# A nanobody against the BON domain of DR_0888

The target was the BON domain of the uncharacterized protein DR_0888 from Deinococcus radiodurans.

Target sequence: FGKSTADRVKDAFKANPVLAPLGLEVQESRGTVKVTGEVARQSQIGLINAVAGGINGVKNIDVSGVTVLQ

Starting nanobody, numbered sequentially along the chain: EVQLVESGGGVVQPGGSLRLSCAASGFTFSDYSMYWYRQAAGIERELIASIDTDGDTDYVKSVKGRFTISRDNSENTMYLQMNSLRAEDTGLYYCAKQPDYKGDYGGIFDLDNGYWGQGTLVTVSS

Here is the predicted structure of the unmutated complex.
């Protein structure tokens, strides 16, 4: 049937040329999406929030597991 | 109070162009990344373009090369130039401001009301 919220967030990351190559991991529980991985710039954390925020069922986005390599 | 007001939508034929505007107030515009989303009925809001505080841009594959996001920090306004429009571009277009990262859970984005304008409708139809 339908894809899980985490899978739909992953698909949205893959549709974004900046985020797709980063290999970000996504988990979801009760509307909270946790993203883990590494980004090159602080602005990419904002992009993660923006992309995931458009997905139905996402109430909160936890980026505490994302590190900026610079 | 943060306010975002979209304008510039309309009815155009395939291959046509539109320029959307997002007038912002209630925050220091130049300190935040800004985003355009679109939403067709019954579908999720899709982030389609972003512009950061340095003017660097990002686009989803379906609009890259056709749409251009820009900002004018002196006018507190963001724009979306849409060229080569297709029927699939029909939808309600929203601008959004980068959320503050001061949430209880390390940058939690609360998606309830207040981050979205009313939207501006773009209809691509022959």
């Amino acid at each position: 049937f339908g894809k899980s919220t985490a899978d739909r967030v992953k698909d949205a990351f893959k549709a974004n040329p900046v985020l797709a190559p980063l290999g970000l991991e996504v988990q979801e529980s009760r509307g909270t999406v946790k993203v883990t991985g590494e980004v090159a710039r602080q602005s990419q954390i904002g992009l993660i929030n923006a992309v995931a925020g458009g997905i139905n069922g996402v109430k909160n986005i936890d980026v505490s597991g994302v590190t900026v390599l610079q | 109070e943060v306010q975002l007001v979209e304008s510039g939508g309309g009815v155009v034929q395939p291959g046509g162009s539109l320029r959307l505007s997002c007038a912002a107030s209630g925050f220091t515009f130049s300190d935040y990344s800004m985003y355009w989303y679109r939403q067709a009925a019954g579908i999720e809001r899709e982030l389609i373009a972003s512009i950061d505080t340095d003017g660097d841009t990002d686009y989803v594959k379906s609009v890259k090369g056709r749409f251009t996001i820009s900002r004018d920090n002196s006018e507190n306004t963001m724009y979306l130039q849409m060229n080569s429009l297709r029927a699939e571009d029909t939808g309600l277009y929203y601008c959004a401001k980068q959320p503050d990262y001061k949430g209880d859970y390390g940058g939690i984005f609360d998606l309830d009301n207040g981050y979205w304008g009313q939207g501006t409708l773009v209809t691509v139809s022959s």

Nothing was measured in the lab: the structures were predicted, and each effect was judged from the computed interface.

## CDR3 along the target's strand

Step 1 made three swaps in the binder's CDR3: Phe109Leu, Asp110Arg and Leu111Val. Phe109 had grazed the target's Asn49 and Lys59 through Ile61, Asp110 had brushed its Lys59, and Leu111 had rested on its Gly53. Predicted binding was about unchanged, so the starting design remained the reference, the best so far on which each step was built. Leu109 and Val111 packed more extensively and formed backbone hydrogen bonds with target Ile61 and Lys59, respectively. This strand-like pairing looked attractive but brought no clear benefit.

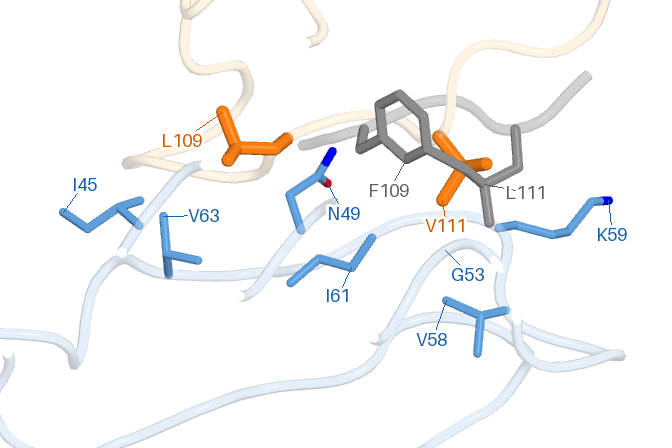
Leu111Val and Phe109Leu, with old side chains in gray, new ones in orange, and target residues including Asn49, Lys59 and Ile61 in blue. Dashes in these pictures mark polar contacts in a single prediction; only those that persist from model to model count as bonds in the text.

Step 2 applied only Phe109Leu and Leu111Val, at the same sites beside target Asn49 and Gly53. This design was expected to bind about as well as the reference. Both backbone bonds appeared again, so Arg110 had probably not been masking a gain.

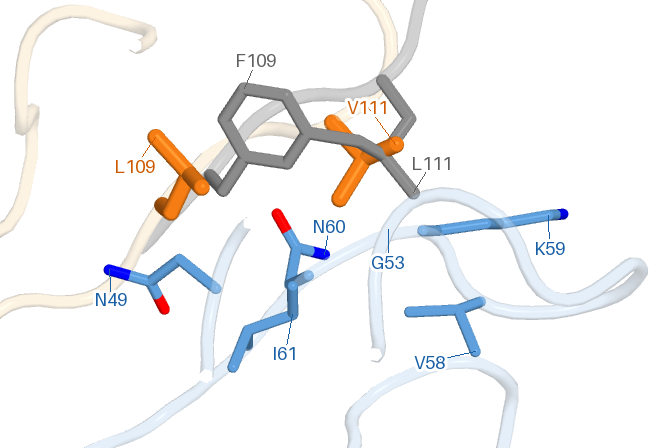
Leu111Val and Phe109Leu beside target Asn49, Gly53 and Ile61.

Step 3 combined Leu111Val, at target Gly53, with Tyr101Phe and Tyr105Ser. Tyr101 had just reached target Ile45, and Tyr105 had no consistent partner. The result was predicted to be neither a stronger nor a weaker binder. Val111 again paired with target Lys59, while positions 101 and 105 stayed peripheral, which may be why they tolerated change.

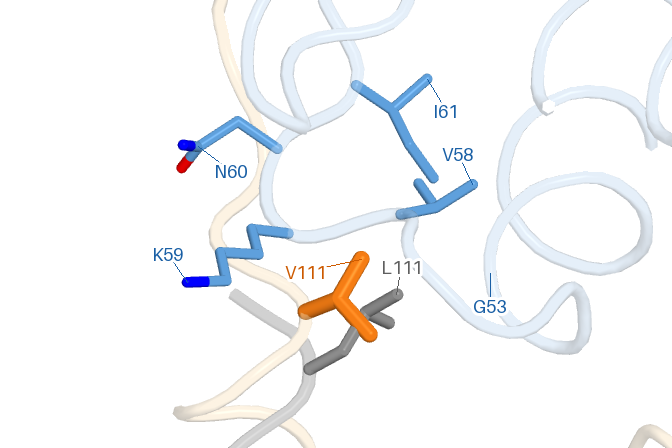
Leu111Val among target Gly53, Val58, Lys59 and Ile61.

Step 4 introduced Tyr35Phe in CDR1 and Gly107Lys in CDR3. Tyr35 had lain against target Ala50 and hydrogen-bonded to the backbone of target Gly46; Gly107 had skimmed target Ile61 and Val63. Expected binding held level. Phe35 kept the Ala50 contact, and Lys107 paired with the backbone of Val63. The tyrosine hydroxyl seemed dispensable, unless the new pairing compensated for it.

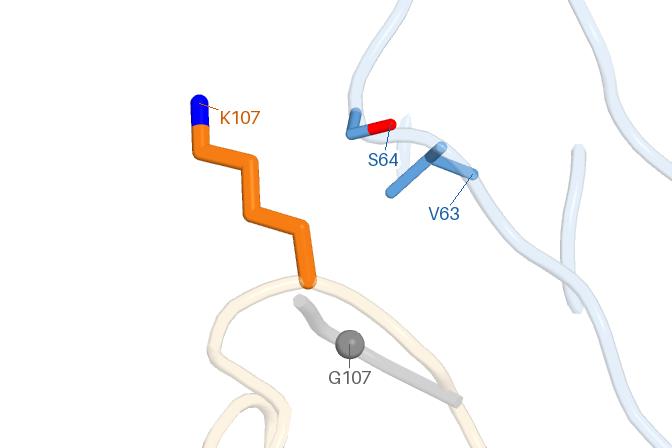
Gly107Lys next to target Val63 and Ser64.

In step 5, Ile108Trp and Asp110Tyr replaced an isoleucine lying on target Asn60 and Asp62 and an aspartate near target Lys59. No real change in binding was predicted. The pose shifted, with Trp108 reaching the target's helix around Gly46 and Tyr110 bonding to the backbones of target Asn49 and Asn60. The binder's Arg45 lost its backbone bond to target Gly54, so one set of contacts was probably traded for another.

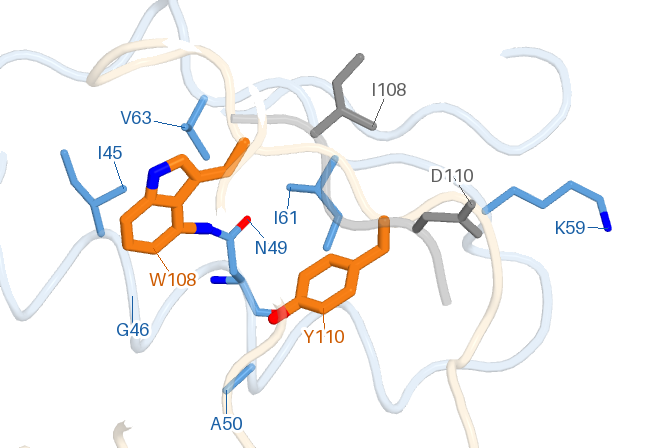
Ile108Trp and Asp110Tyr with target Ile45, Gly46, Asn49 and Ile61.

Step 6 brought together Gly103Pro, Phe109Leu and Gly114Ile. Neither glycine had a stable contact, and Phe109 had only grazed the target. This design was expected to be a stronger binder and became the reference. Leu109 sat against target Asn49 and paired with target Ile61, while the binder's Lys61 bonded to the backbone of target Lys14. Pro103 and Ile114 still had no steady partner. Since Phe109Leu had not helped in earlier combinations, replacing the flexible glycines may have steadied the loop, though no swap was isolated.

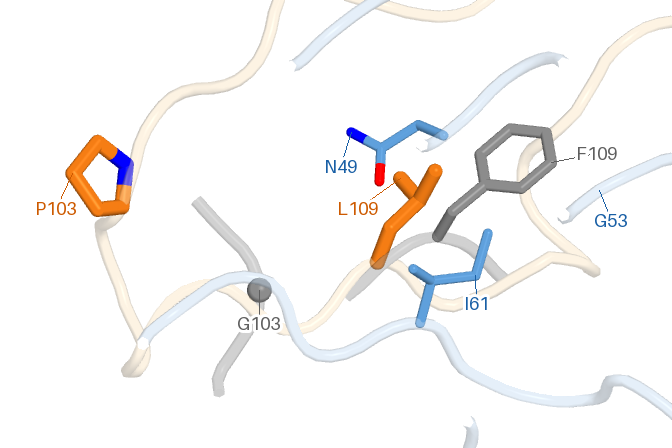
Phe109Leu and Gly103Pro, shown with target Asn49, Gly53 and Ile61.

## The helical face and the neighboring strand

Step 7 made Tyr35Leu and Tyr59Ile, where the tyrosines had respectively covered target Ala50 and brushed target Pro17. The prediction was a weaker binder. Leu35 still met Ala50, but the binder's framework residues Tyr37 and Leu47 no longer packed against it. A broad ring at 35 may help seat this whole face on the helix, although the swap at 59 could also have mattered.

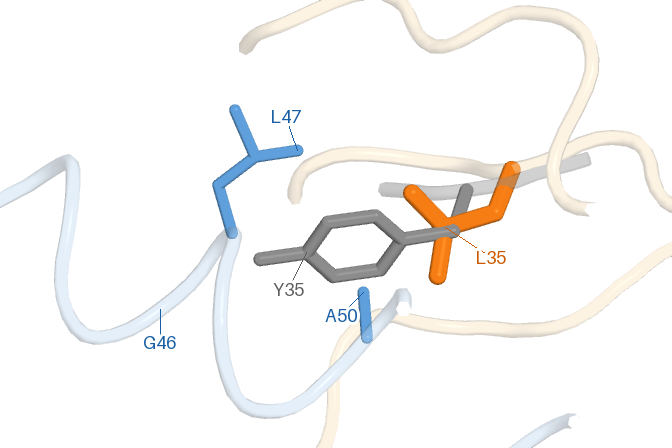
Tyr35Leu facing target Gly46, Leu47 and Ala50.

Step 8 comprised Gly106Asn, Gly107Leu and Ile108Tyr. In the reference, Gly106 lay near target Asp62 and Ser64, Gly107 paired with target Val63, and Ile108 covered target Asn60 and Asp62. A comparable binder was expected, and the reference was kept. Leu107 extended the backbone pairing to Ser64 and Tyr108 hydrogen-bonded to Asn60, while the binder's Asp58 lost its contacts. This stretch apparently had room for larger side chains without needing them.

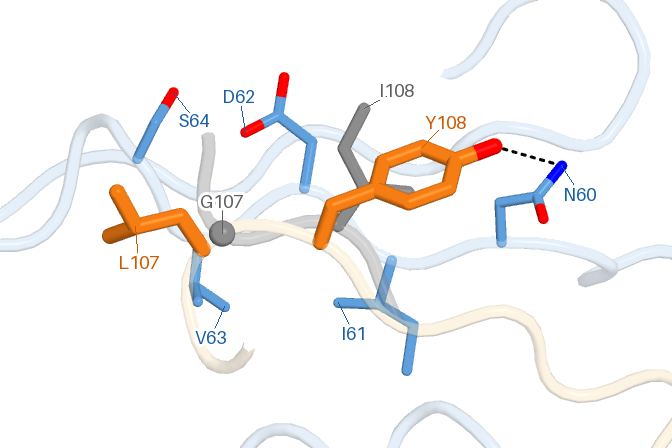
Gly107Leu and Ile108Tyr along target Asn60 through Ser64.

Step 9 paired Asp58Trp with Gly107Met. Asp58, in CDR2, had hydrogen-bonded to target Asn16 while leaning on target Val18 and Leu47; Gly107 had its backbone bond to target Val63. The design was expected to be a weaker binder, and its placement was too uncertain to read contacts from. Because position 107 had already accepted lysine and leucine, crowding by the tryptophan was the likelier cause.

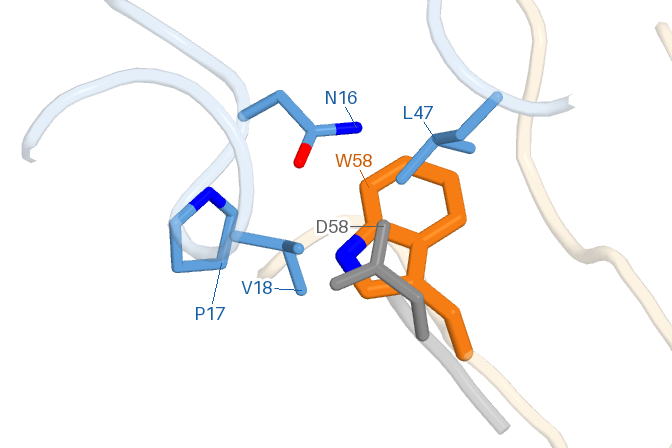
Asp58Trp with target Asn16, Pro17, Val18 and Leu47.

Step 10 changed the same aspartate with Asp58Ala and added Gln98Leu, whose glutamine had rested on target Asn49. A much stronger binder was predicted, and both swaps entered the reference. Ala58 gave up the bond to target Asn16 but stayed against target Val18 and Leu47. Leu98 touched target Ala50 as well as Asn49, and the binder's Asp52 gained a hydrogen bond to target Ser43. Burying polar groups against nonpolar surface costs them their water, so either swap, or both, could have relieved that penalty.

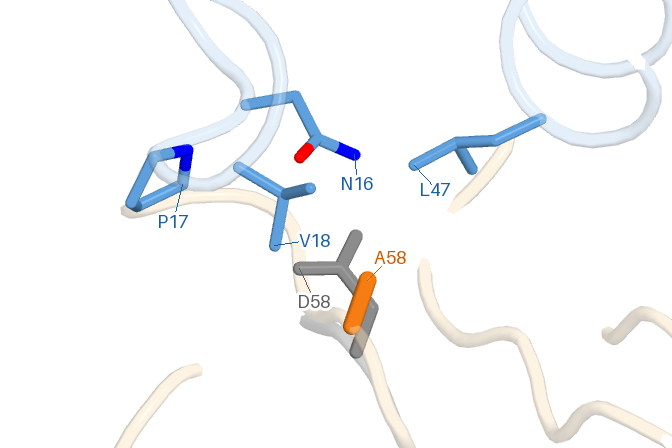
Asp58Ala beside target Asn16, Val18 and Leu47.

Step 11 tried Tyr35Asn and Leu109Ala. Tyr35 had engaged target Gly46 and Ala50, and Leu109 had met target Asn49 and Ile61. This was expected to be a far weaker binder, and no reliable pose emerged. Both swaps removed nonpolar bulk from the interface, a plausible cause that could not be apportioned between them.

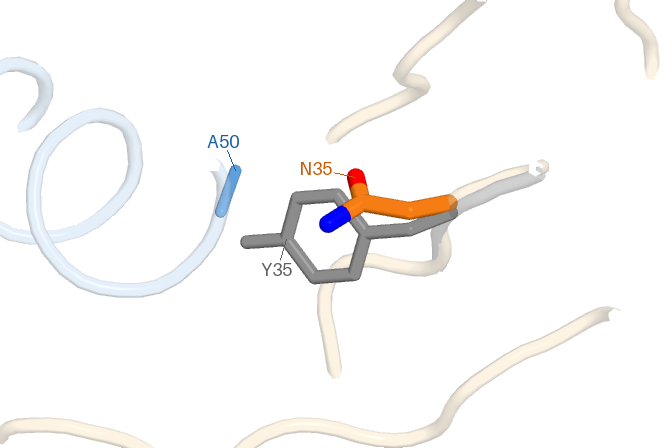
Tyr35Asn near target Ala50, with the old binder laid onto the new pose.

## The CDR3 backbone pairing and its surroundings

Step 12 made Tyr105Ser, Ile108Thr and Leu109Lys. Tyr105 had no lasting contact, Ile108 lay on target Asn60 and Asp62, and Leu109 on target Asn49. Predicted binding fell sharply. Lys109 retained the backbone bond to target Ile61 but left Asn49, Thr108 left Asp62, and the binder's Leu111 lost its packing on target Val58 and Lys59. Tyr105Ser had been tolerated in step 3, which pointed toward the polar replacements at 108 and 109.

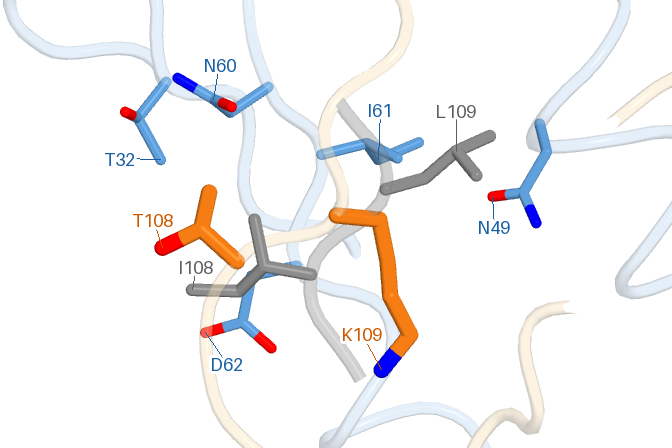
Ile108Thr and Leu109Lys with target Thr32, Asn49, Asn60 and Ile61.

Step 13 introduced Ser50Trp, Tyr59Trp and Gly107His. The old residues had made only glancing contacts, around target Leu47, Pro17 and Val63, respectively. The expectation was a much weaker binder. Trp50 pressed against target Asn16, Val18 and Leu47, and His107 paired with Val63, but the binder's Tyr35 and Asp52 lost their hydrogen bonds to target Gly46 and Ser43. The added bulk in CDR2 may have unseated the helix.

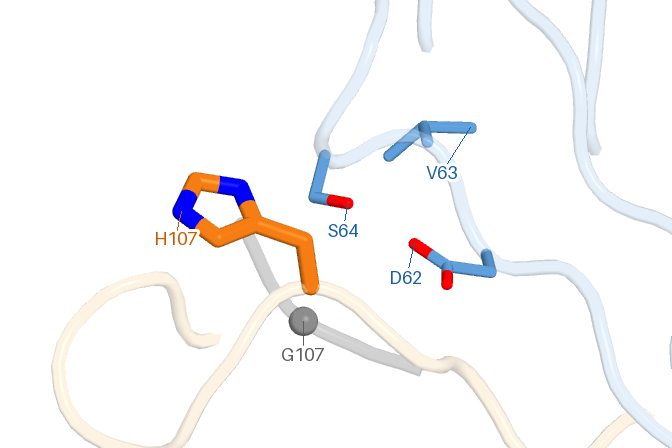
Gly107His alongside target Asp62, Val63 and Ser64.

Step 14 combined Asp110Arg, Leu111Val and Asp112Glu. Both aspartates had brushed target Lys59, and by now Leu111 paired with that residue's backbone and also contacted target Gly53, Val58 and Ile61. The design was expected to be a stronger binder and was carried forward as the reference. Contacts at the swapped positions were unchanged and did not explain the gain. Elsewhere, the binder's Glu44 added a hydrogen bond to target Asn56 and its Arg45 settled against target Gly54, perhaps reflecting better overall seating.

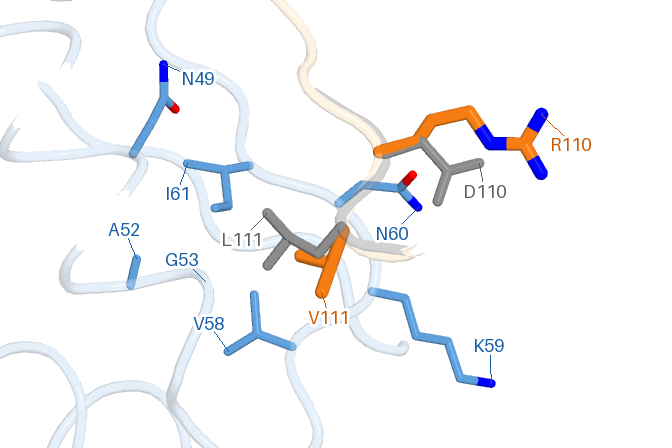
Leu111Val and Asp110Arg near target Gly53, Val58, Lys59 and Asn60.

Step 15 made Leu109Phe and Arg110Ser. Leu109 had engaged target Asn49 and Ile61, while Arg110 had skimmed target Lys59 and Asn60. Binding was predicted to be much the same, so the reference stood. Phe109 preserved the backbone pairing and Ser110 bonded to Asn60, while the binder's Tyr35 lost hold of target Gly46. Either large nonpolar residue seemed to serve at 109.

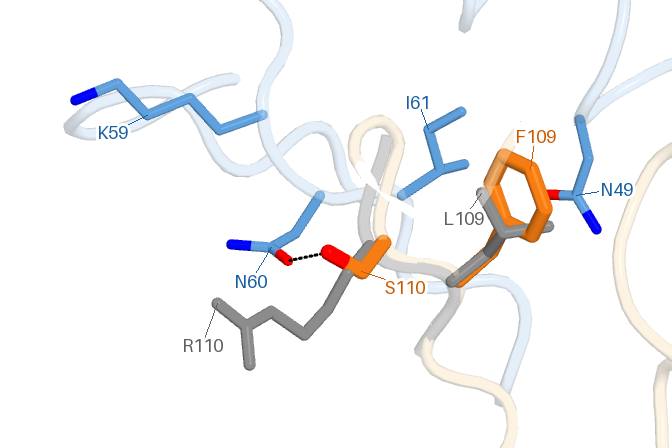
Leu109Phe and Arg110Ser beside target Asn49, Asn60 and Ile61.

Step 16 tested Tyr35Gln, Gly106Asn and Ile108His. Tyr35 had sat on target Gly46 and Ala50, Gly106 near target Asp62 and Ser64, and Ile108 on target Asn60 and Asp62. A far weaker binder was predicted, with no dependable placement. Asn106 had been tolerated in step 8, so suspicion fell on the lost ring at 35 and the more polar residue at 108.

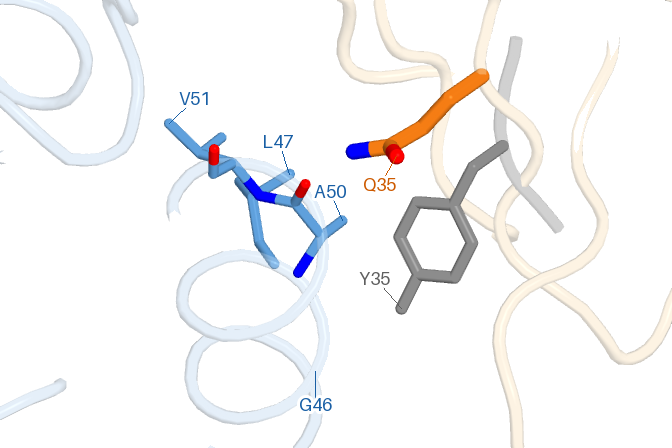
Tyr35Gln with target Gly46, Leu47, Ala50 and Val51.

Step 17 made Thr28Ile and Asp31Glu, at CDR1 positions without regular contacts, and Gly107Tyr, where the backbone paired with target Val63. The design was expected to be an equivalent binder and was not adopted. The CDR1 residues stayed uninvolved and Tyr107 kept the pairing, consistent with a contact that depends little on the side chain.

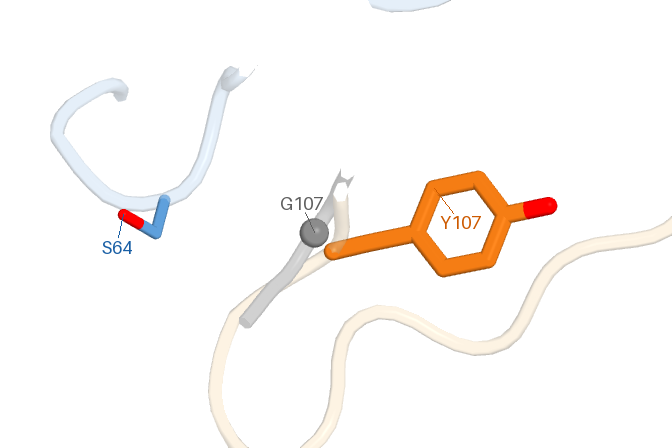
Gly107Tyr next to target Ser64.

## The whole interface

The best design was the reference from step 14, expected to be a much stronger binder than the start and modelled with a confident interface. It carried Asp58Ala, Gln98Leu, Gly103Pro, Phe109Leu, Asp110Arg, Leu111Val, Asp112Glu and Gly114Ile.

Final nanobody: EVQLVESGGGVVQPGGSLRLSCAASGFTFSDYSMYWYRQAAGIERELIASIDTDGDTAYVKSVKGRFTISRDNSENTMYLQMNSLRAEDTGLYYCAKLPDYKPDYGGILRVENIYWGQGTLVTVSS

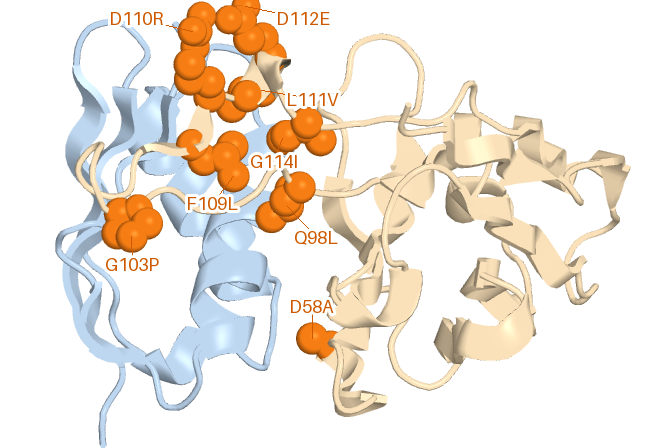
The final complex, with the target in pale blue, the binder in pale orange and side chains that differ from the start as orange spheres.

The predictions favored a binder that covered the target's helix from Gly46 to Val51 with aromatic and nonpolar side chains: a ring at 35, Tyr37, Leu47 and Leu98. They also favored a small, uncharged residue at binder position 58, against target Val18 and Leu47, though its benefit was never separated from that of Leu98. Acidic binder residues flanked this patch, with Glu44 forming a salt bridge to target Arg8, and Asp52, Asp54 and Asp56 to target Arg41; none of these was varied.

In CDR3, the favored arrangement paired the backbones of 107, 109 and 111 with target Val63, Ile61 and Lys59. It accommodated varied residues at 107, isoleucine or a large aromatic at 108, leucine or phenylalanine at 109, and leucine or valine at 111, perhaps steadied by Pro103 and Ile114. Extra contacts there did not by themselves improve predicted binding. The things to avoid, all inferred from combined swaps, were losing the ring at 35, placing tryptophans at 50, 58 or 59, and using threonine or histidine at 108 or alanine or lysine at 109.